The target is a CDI immunity protein domain-containing protein from Coriobacteriia.

Target sequence: MKKMQIVLDEEKVLREGMHDLDKMQALIDEILVDEGKLVKGENGFYYPNDYEDGFVAFMSSALILSDYDWFLDNVDTWLWYNSDDYPEDACVEDAKEFFLRNRRKTA

Starting nanobody, numbered sequentially along the chain: QVQLQESGGGLVQAGGSLRLSCAASGNTDFSLLRGWYRQAPGKEREFVAGIFLLMTEYADSVKGRFTISRDNAKNTVYLQMNSLKPEDTAVYYCAASNLRTKETYWGQGTQVTVSS

Here is the predicted structure of the unmutated complex.
């Protein structure tokens, strides 16, 4: 099963005092669940829905989220998983590392 | 903007293998969803496989037999087709879709024919 895990850096957010942790989590859920139609699970996991465009919606909502500096600056863990139907094809993309690396290249 | 060039189609016996390639040129970036569609005579074009970064998706009819992959240095996406069946006979199109703008670019298609 495809999924992503998102865990905010709570210690950094609280220490820096620039953002409200609960509001940030609510914005993530608005983008991924309310708008992106992803299914929220336990432990910061999000799953594609069963609609016909579930894969496209999953990747599109992730791209939208990656555009926000408040998110990229304050996420601790953002991992993408690609399989429970094909264990040999299972992979983990470190999306935080990827989008930070590409952000610096374009900036 | 984005130009796509397919290659690798042909005639193959049932149970055989074939590898399609789709080279992209122009303004390519990481926001492109790359994929393969196919169209058999008298049928609608159908999704076969897609890839975005390392994330992949397959139509149920090809799961376990087909593998999509990419070579970023060559801007090329591959479709490895194994255990081919006559029902896989179709024109195969590669596609690139910008997930932010929803624009989709298509190749010209390559014929795959699987004989009994």
């Amino acid at each position: 099963m495809k999924k992503m895990q998102i865990v905010l850096d709570e210690e950094k957010v609280l220490r820096e005092g620039m953002h409200d942790l609960d509001k940030m989590q609510a914005l993530i859920d608005e983008i991924l669940v309310d708008e992106g139609k992803l299914v929220k699970g336990e432990n910061g996991f999000y799953y594609p829905n069963d609609y016909e465009d579930g894969f496209v919606a999953f990747m599109s909502s992730a791209l939208i989220l990656s555009d926000y500096d408040w998110f990229l600056d304050n996420v601790d863990t953002w991992l993408w998983y690609n399989s429970d139907d094909y264990p040999e094809d299972a992979c983990v993309e470190d999306a935080k590392e990827f989008f930070l690396r590409n952000r610096r290249k374009t900036a | 903007q984005v130009q796509l060039q397919e290659s690798g189609g042909g005639l193959v016996q049932a149970g055989g293998s074939l590898r399609l390639s789709c080279a992209a040129s122009g303004n390519t970036d990481f926001s492109l969803l790359r994929g393969w569609y196919r169209q058999a005579p008298g049928k609608e074009r159908e999704f076969v496989a897609g890839i975005f970064l390392l994330m992949t998706e397959y139509a149920d009819s090809v799961k376990g037999r087909f593998t999509i992959s990419r070579d970023n240095a060559k801007n090329t996406v591959y479709l490895q087709m194994n255990s081919l069946k006559p029902e896989d006979t179709a024109v195969y199109y590669c596609a690139a879709s910008n997930l932010r703008t929803k624009e989709t670019y298509w190749g010209q298609g390559t014929q795959v024919t699987v004989s009994s």

All structures and binding effects described here come from computation, and none has been measured.

## Step 1: L53I

Assessed against the starting design, L53I is predicted to bind far better. In the binder's CDR2, L53 rests against target W80, on a strand, and F98, on a helix. Isoleucine keeps both contacts and adds target E93 and F99. The two side chains have the same size and similar hydrophobicity, so the gain probably comes from shape: branching next to the backbone seems to fit this aromatic cluster better. L53I is carried forward, and this design becomes the incumbent.

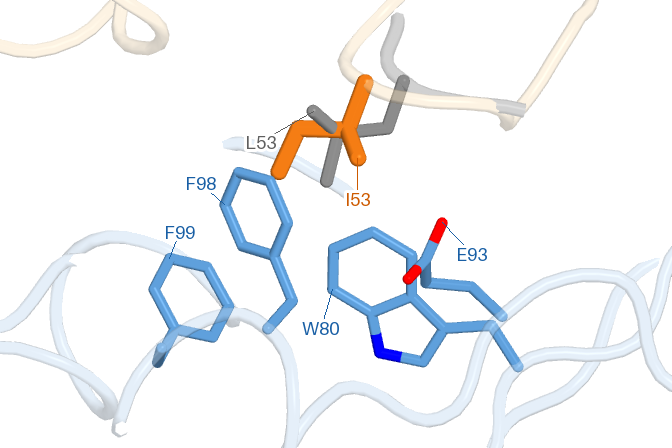
L53I beside target W80, E93, F98 and F99, with the old side chain in gray, the new one in orange and target residues in blue. The close-ups each come from a single predicted structure, whose polar contacts are dashed; only those that persist from model to model count as bonds in the text.

## Step 2: I53F

With I53F, the modelled binder is likely much looser than the incumbent. Phenylalanine still touches target E93 and F98 but gives up W80 and F99, and binder E57 no longer packs against target K2. An aromatic ring might look like a natural partner for an aromatic cluster, but it appears too bulky or too flat to sit where isoleucine does. I53 stays.

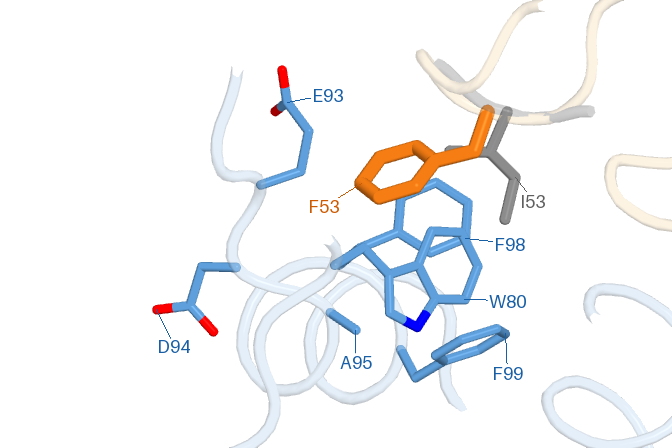
I53F with target W80, E93, D94, A95, F98 and F99.

## Step 3: L33Y

L33Y seems to hurt predicted binding badly. This CDR1 position touches target F55 as either leucine or tyrosine, so the differences lie elsewhere. Binder F30 loses target L63, F52 loses W80 and I53 loses E93, while only S31 gains a contact, with L63. The larger ring may prop the loops away from their best fit. L33 is retained.

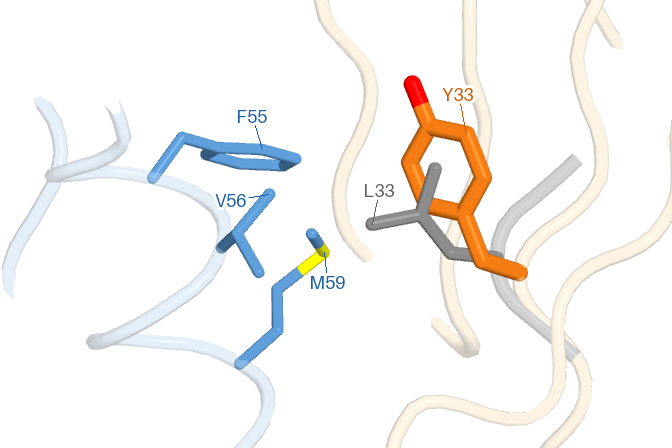
L33Y with target F55, V56 and M59.

## Step 4: L54Y

L54Y in the binder is expected to leave affinity about where it is. In CDR2, L54 lies against target E93. Tyrosine keeps that contact, reaches W80 and forms a hydrogen bond to the backbone of target A95, while binder I53 loses E93. The position evidently has room for a large side chain, but the added contacts bring no net benefit, and the change is not adopted.

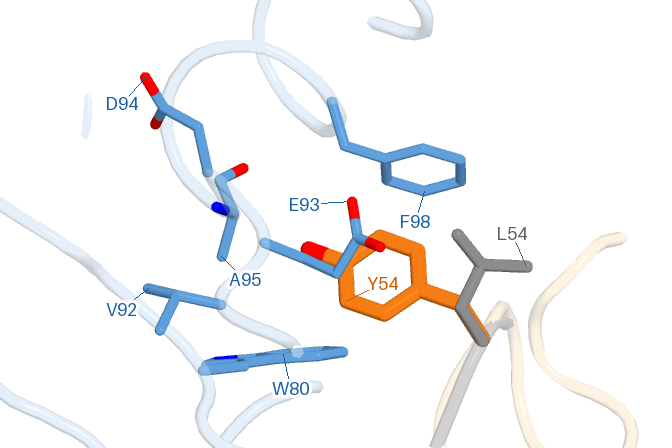
L54Y with target W80, V92, E93, D94, A95 and F98.

## Step 5: E57G

Assessed next, E57G falls far below the incumbent in predicted binding. Binder E57, in CDR2, forms a salt bridge with target K2 and packs against K2 and F55, although it also sits near the like charge of D84. Glycine removes that possible repulsion, but it loses the bridge and only grazes K2 and F55. Binder F30, F52 and L54 each shed a contact too. The glutamate appears to be worth much more than it costs, and it stays.

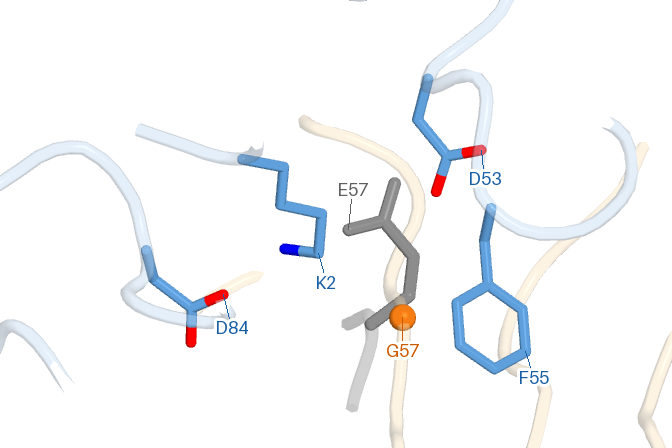
E57G with target K2, D53, F55 and D84.

## Step 6: S31T

S31T is likely on par with the incumbent in computed binding. Serine at this CDR1 position only brushes target L63, whereas threonine, with its extra methyl group, packs against it. At the same time binder F30 loses L63, and binder R100 comes near the like charge of target R104. One contact with L63 seems simply to replace another, so S31 is kept.

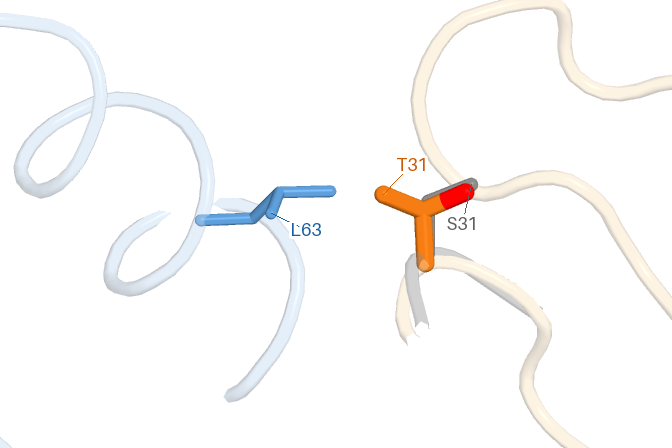
S31T with target L63.

## Step 7: L54N

L54N seems to help predicted binding. Leucine offers target E93 only nonpolar contact, while the asparagine amide donates a hydrogen bond to it. A polar partner plausibly suits this acidic strand residue better, enough to outweigh the loss of the contact between binder M55 and target Y81. The change is carried forward, and the incumbent now holds L53I+L54N.

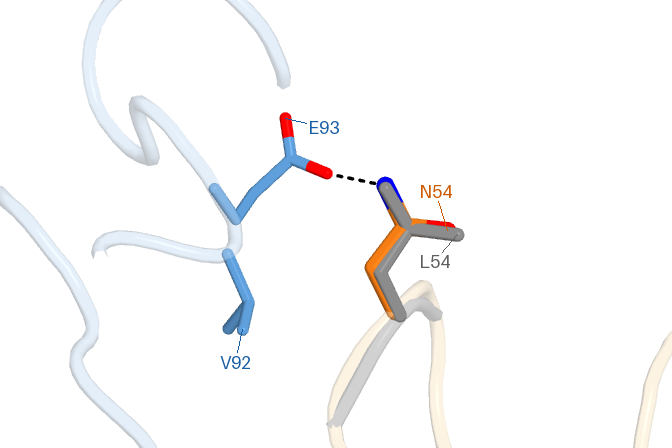
L54N with target V92 and E93.

## Step 8: I53T

I53T is expected to lower affinity sharply. Threonine keeps target W80 and F98 but no longer reaches E93 or F99. Binder F52 also loses W80, while M55 regains Y81. Threonine branches as isoleucine does, yet it is shorter and carries a hydroxyl, which suggests that branching helps only with enough nonpolar bulk behind it. The incumbent keeps I53.

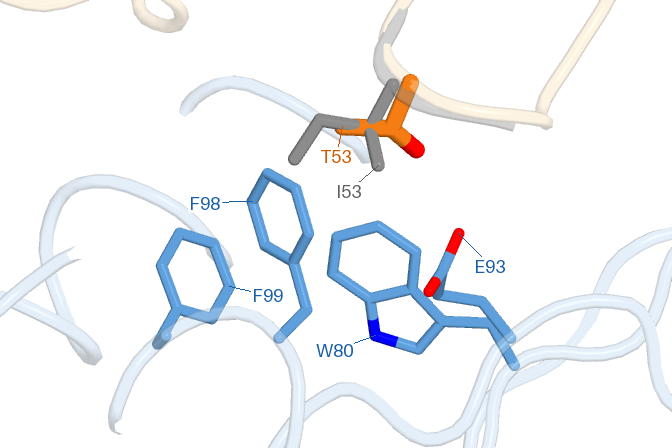
I53T with target W80, E93, F98 and F99.

## Step 9: M55N

On assessment, M55N is predicted to underperform the incumbent by a wide margin. Binder M55 in CDR2 spans helical target residues F55 and M59 and strand residues K2, W80, N82 and V92. Asparagine holds on to F55, M59 and W80 alone, and binder I53 loses E93. The long, flexible methionine probably fills a space that a short amide leaves partly empty, and its nonpolar character suits the remaining partners better. M55 stays.

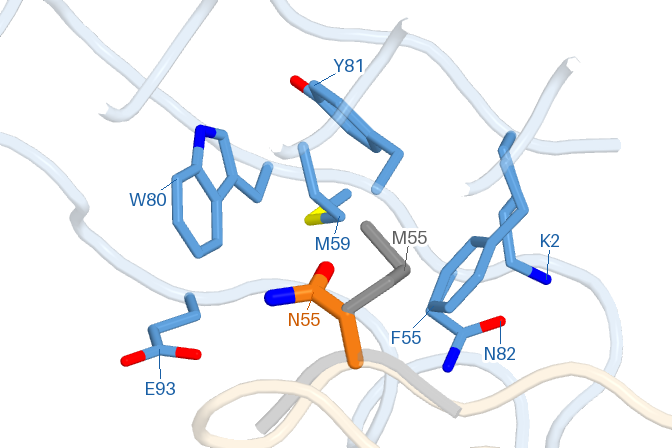
M55N with target K2, F55, M59, W80, Y81, N82 and E93.

## Step 10: L33N

L33N is likely looser than the incumbent in the model. Where leucine packs against target F55, asparagine makes only glancing contact with F55 and V56. Binder F52 trades target W80 for F55 and M55 picks up Y81, but E57 loses both its packing and its salt bridge with K2. Taken with L33Y, this suggests that a medium-sized nonpolar side chain here helps seat CDR2. The change is dropped.

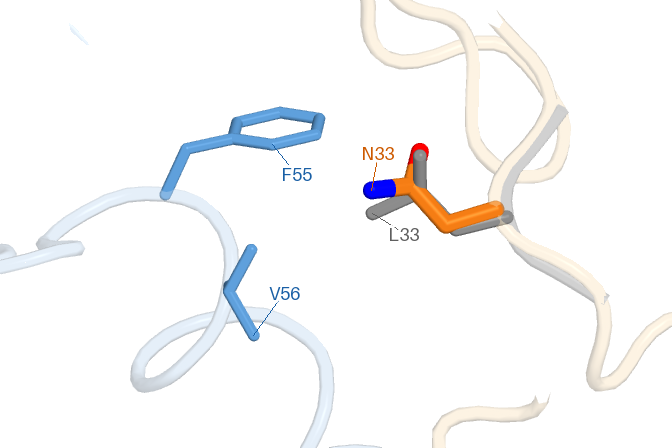
L33N with target F55 and V56.

## Step 11: N54V

N54V seems to weaken predicted binding. Valine replaces the hydrogen bond to target E93 with plain packing, though its backbone gains a hydrogen bond to target N82. Nearby, binder F52 loses W80, I53 loses E93 and M55 exchanges V92 for Y81. The new backbone bond apparently does not make up for these losses, and N54 remains.

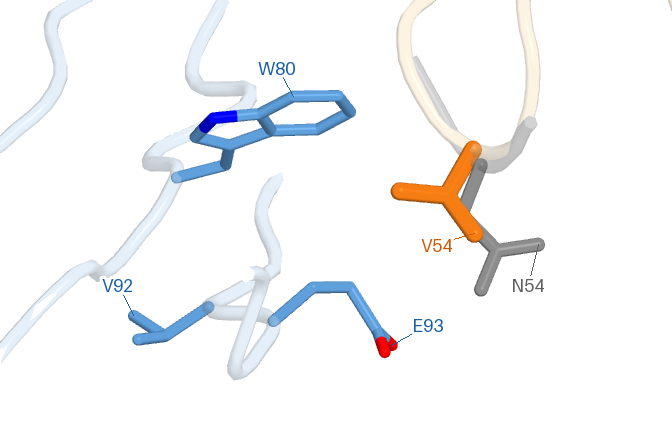
N54V with target W80, V92 and E93.

## Step 12: N54M

N54M is expected to lower affinity for the target. Methionine lies against target E93 without a hydrogen bond, binder I53 loses E93, and M55 again swaps V92 for Y81. Leucine, valine and methionine all trail asparagine, and tyrosine, which bonds elsewhere, only matches leucine. The likeliest reading is that this position benefits specifically from a hydrogen bond to E93. The incumbent is unchanged.

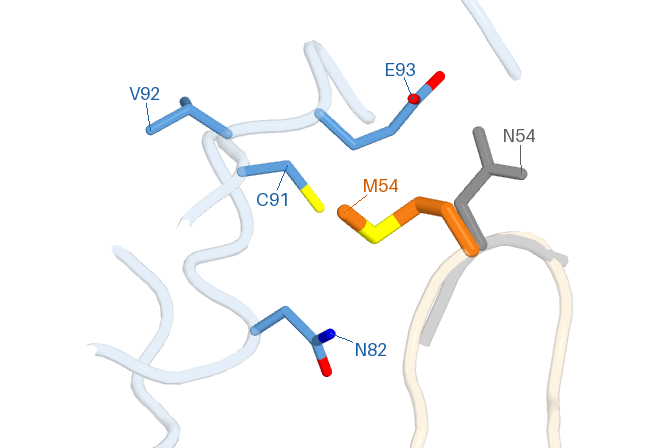
N54M with target N82, C91, V92 and E93.

## Step 13: E57I

Assessed in the model, E57I binds far less well than the incumbent. Isoleucine preserves the packing against target F55 and removes the negative charge near D84, but all contact with K2 disappears. Binder I53 also loses E93, and M55 moves from V92 to Y81. Glycine and isoleucine differ greatly in size yet both lack the salt bridge, which points to the charge pair with K2 as the main contribution. E57 is kept.

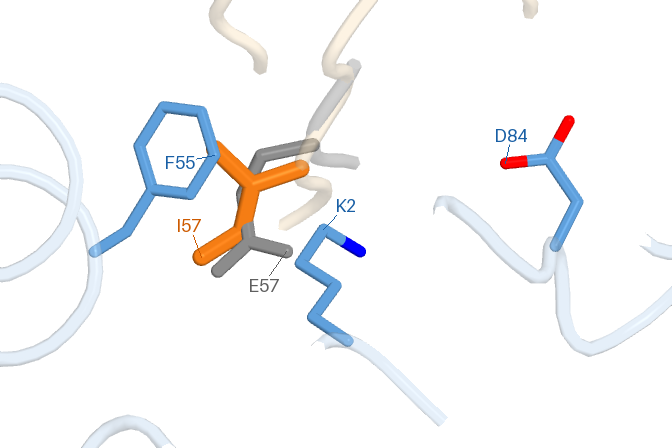
E57I with target K2, F55 and D84.

## Step 14: L99W

With L99W, predicted binding is likely much looser than the incumbent's. Binder L99, in CDR3, packs against M59 on a target helix. The tryptophan variant cannot be placed on the target with confidence, so there are no new contacts to interpret. The large indole may not fit against the helix, but that is conjecture. L99 stays.

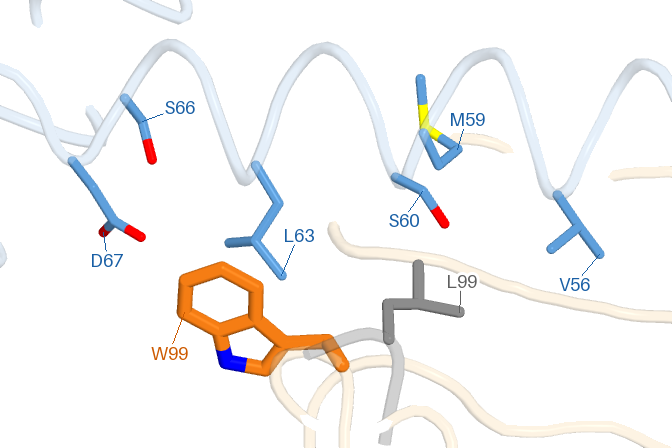
L99W laid onto the earlier design's pose, with target V56, M59, S60, L63, S66 and D67.

## Step 15: L99V

L99V seems to do considerable harm to predicted binding. The shorter valine touches target S60 instead of M59, and target L63 passes from binder F30 to S31. Valine is still nonpolar, so hydrophobicity alone appears insufficient: the side chain probably needs leucine's length and shape to meet M59. The change is not carried forward.

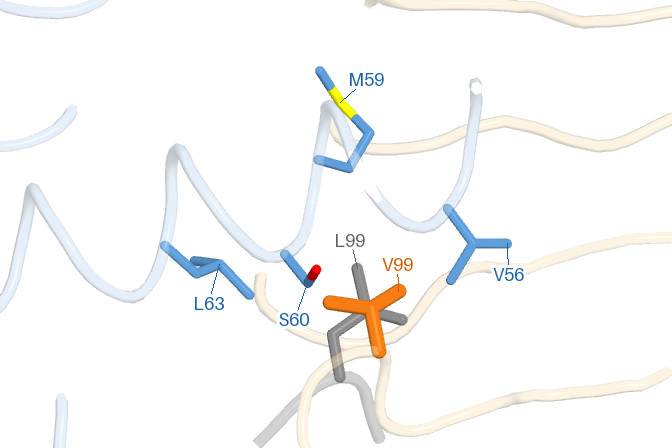
L99V with target V56, M59, S60 and L63.

## Step 16: I53E

I53E is expected to reduce affinity greatly. Of isoleucine's partners, target W80, E93, F98 and F99, glutamate retains only F98, and the binder shifts on the target. Binder F30 loses L63, F98 and F99, while L33 gains M59 and the L99 backbone forms a hydrogen bond to S60. A carboxylate is probably unwelcome among aromatic rings and near the acidic E93, and the disturbance reaches into CDR1. I53 remains in place.

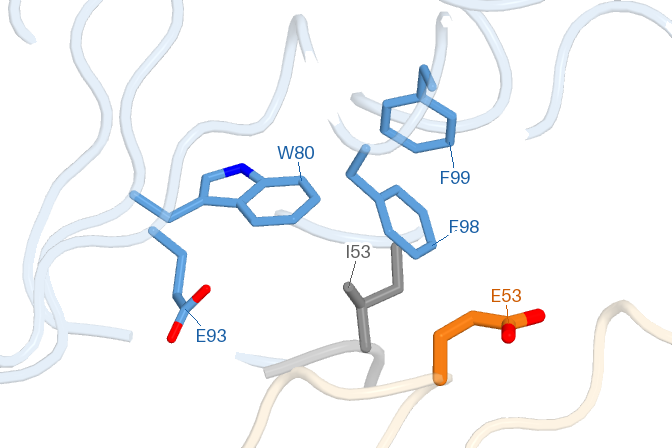
I53E with target W80, E93, F98 and F99.

## Step 17: L99S

Once assessed, L99S is predicted to trail the incumbent by a long way. The model finds no reliable placement for this variant, so contacts cannot explain the result. A small polar serine would be unlikely to reproduce leucine's packing against target M59, which agrees with the result for valine. The incumbent stands.

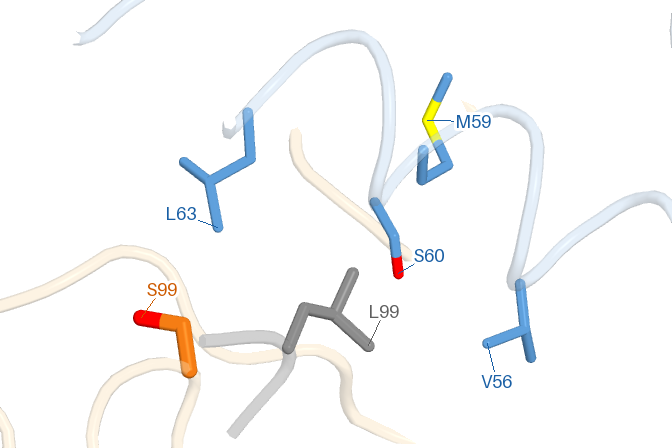
L99S laid onto the earlier design's pose, with target V56, M59, S60 and L63.

## Step 18: L99R

L99R is likely far looser than the incumbent in predicted binding. Here too the position of the binder is uncertain, leaving no trustworthy contacts. Arginine has the length to reach target M59 but would bring a charge to a nonpolar contact. Larger, smaller, polar and charged replacements all fare poorly, suggesting a close fit for leucine, which is retained.

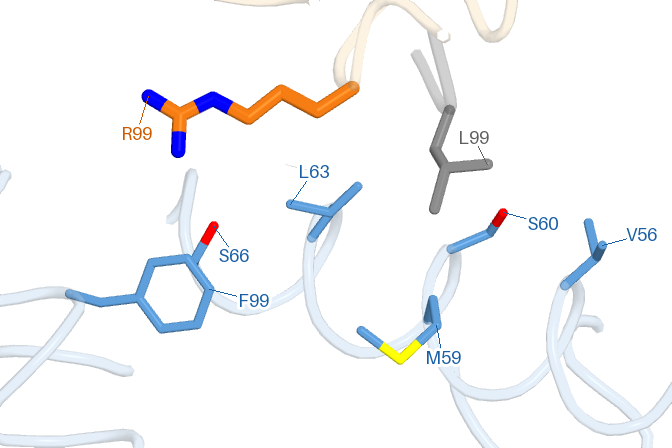
L99R with target V56, M59, S60, L63, S66 and F99.

## Step 19: F30Y

F30Y seems neutral for predicted binding. Either ring at this CDR1 position packs against target L63, F98, F99 and N102, all on helices. The ring presumably does the work, and the added hydroxyl is tolerated without making a new hydrogen bond. F30 is kept.

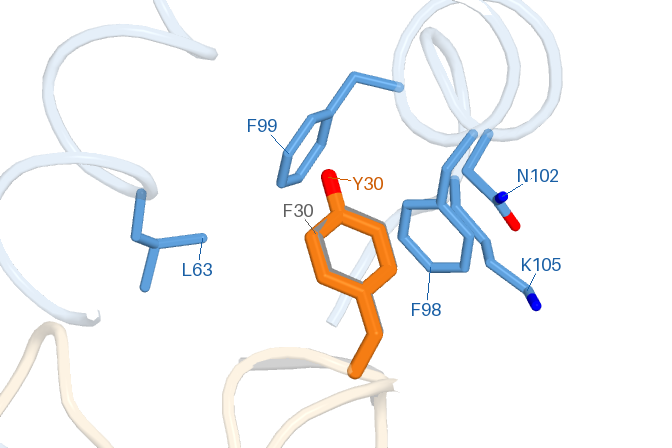
F30Y with target L63, F98, F99, N102 and K105.

## The resulting design

The best design overall is L53I+L54N. It is predicted to bind far better than the starting nanobody, and its interface is modelled with confidence.

Final sequence: QVQLQESGGGLVQAGGSLRLSCAASGNTDFSLLRGWYRQAPGKEREFVAGIFINMTEYADSVKGRFTISRDNAKNTVYLQMNSLKPEDTAVYYCAASNLRTKETYWGQGTQVTVSS

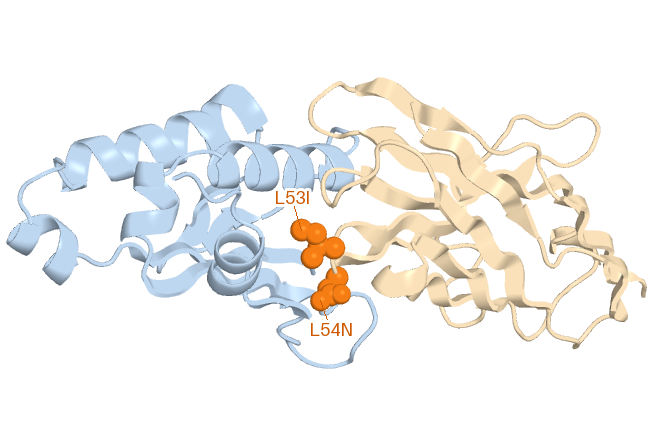
The whole final complex, with the target in pale blue, the binder in pale orange and the side chains that differ from the start as orange spheres.

## What the predictions favor

The predictions favor an interface centered on CDR2. Binder position 53 does best with isoleucine against target W80, E93, F98 and F99, and leucine, phenylalanine, threonine and glutamate all fall well short. Position 54 favors asparagine, which hydrogen-bonds to target E93. Position 55 appears to need a long nonpolar side chain such as methionine to span the target's helix and strands. Position 57 favors glutamate paired with target K2, even with D84 nearby.

The other loops add nonpolar support. Leucine is preferred at binder position 33, against target F55, and at position 99, against target M59. Position 30 accepts phenylalanine or tyrosine, and position 31 serine or threonine.

Several other binder residues make modelled contacts but are never varied, so their value is unknown. F52 packs against target M59, L63 and W80, T56 hydrogen-bonds to K2, N82 and D85, Y58 touches D85, and R100 packs against L63 and forms a salt bridge with D67.

The predictions argue against aromatic bulk at binder positions 33, 53 and 99, against polar or charged side chains at 33, 53, 55 and 99, and against shortening L99. They also disfavor giving up the hydrogen bond from N54 or the salt bridge from E57. On this target, a close fit and well-placed polar partners appear to matter more than a larger side chain.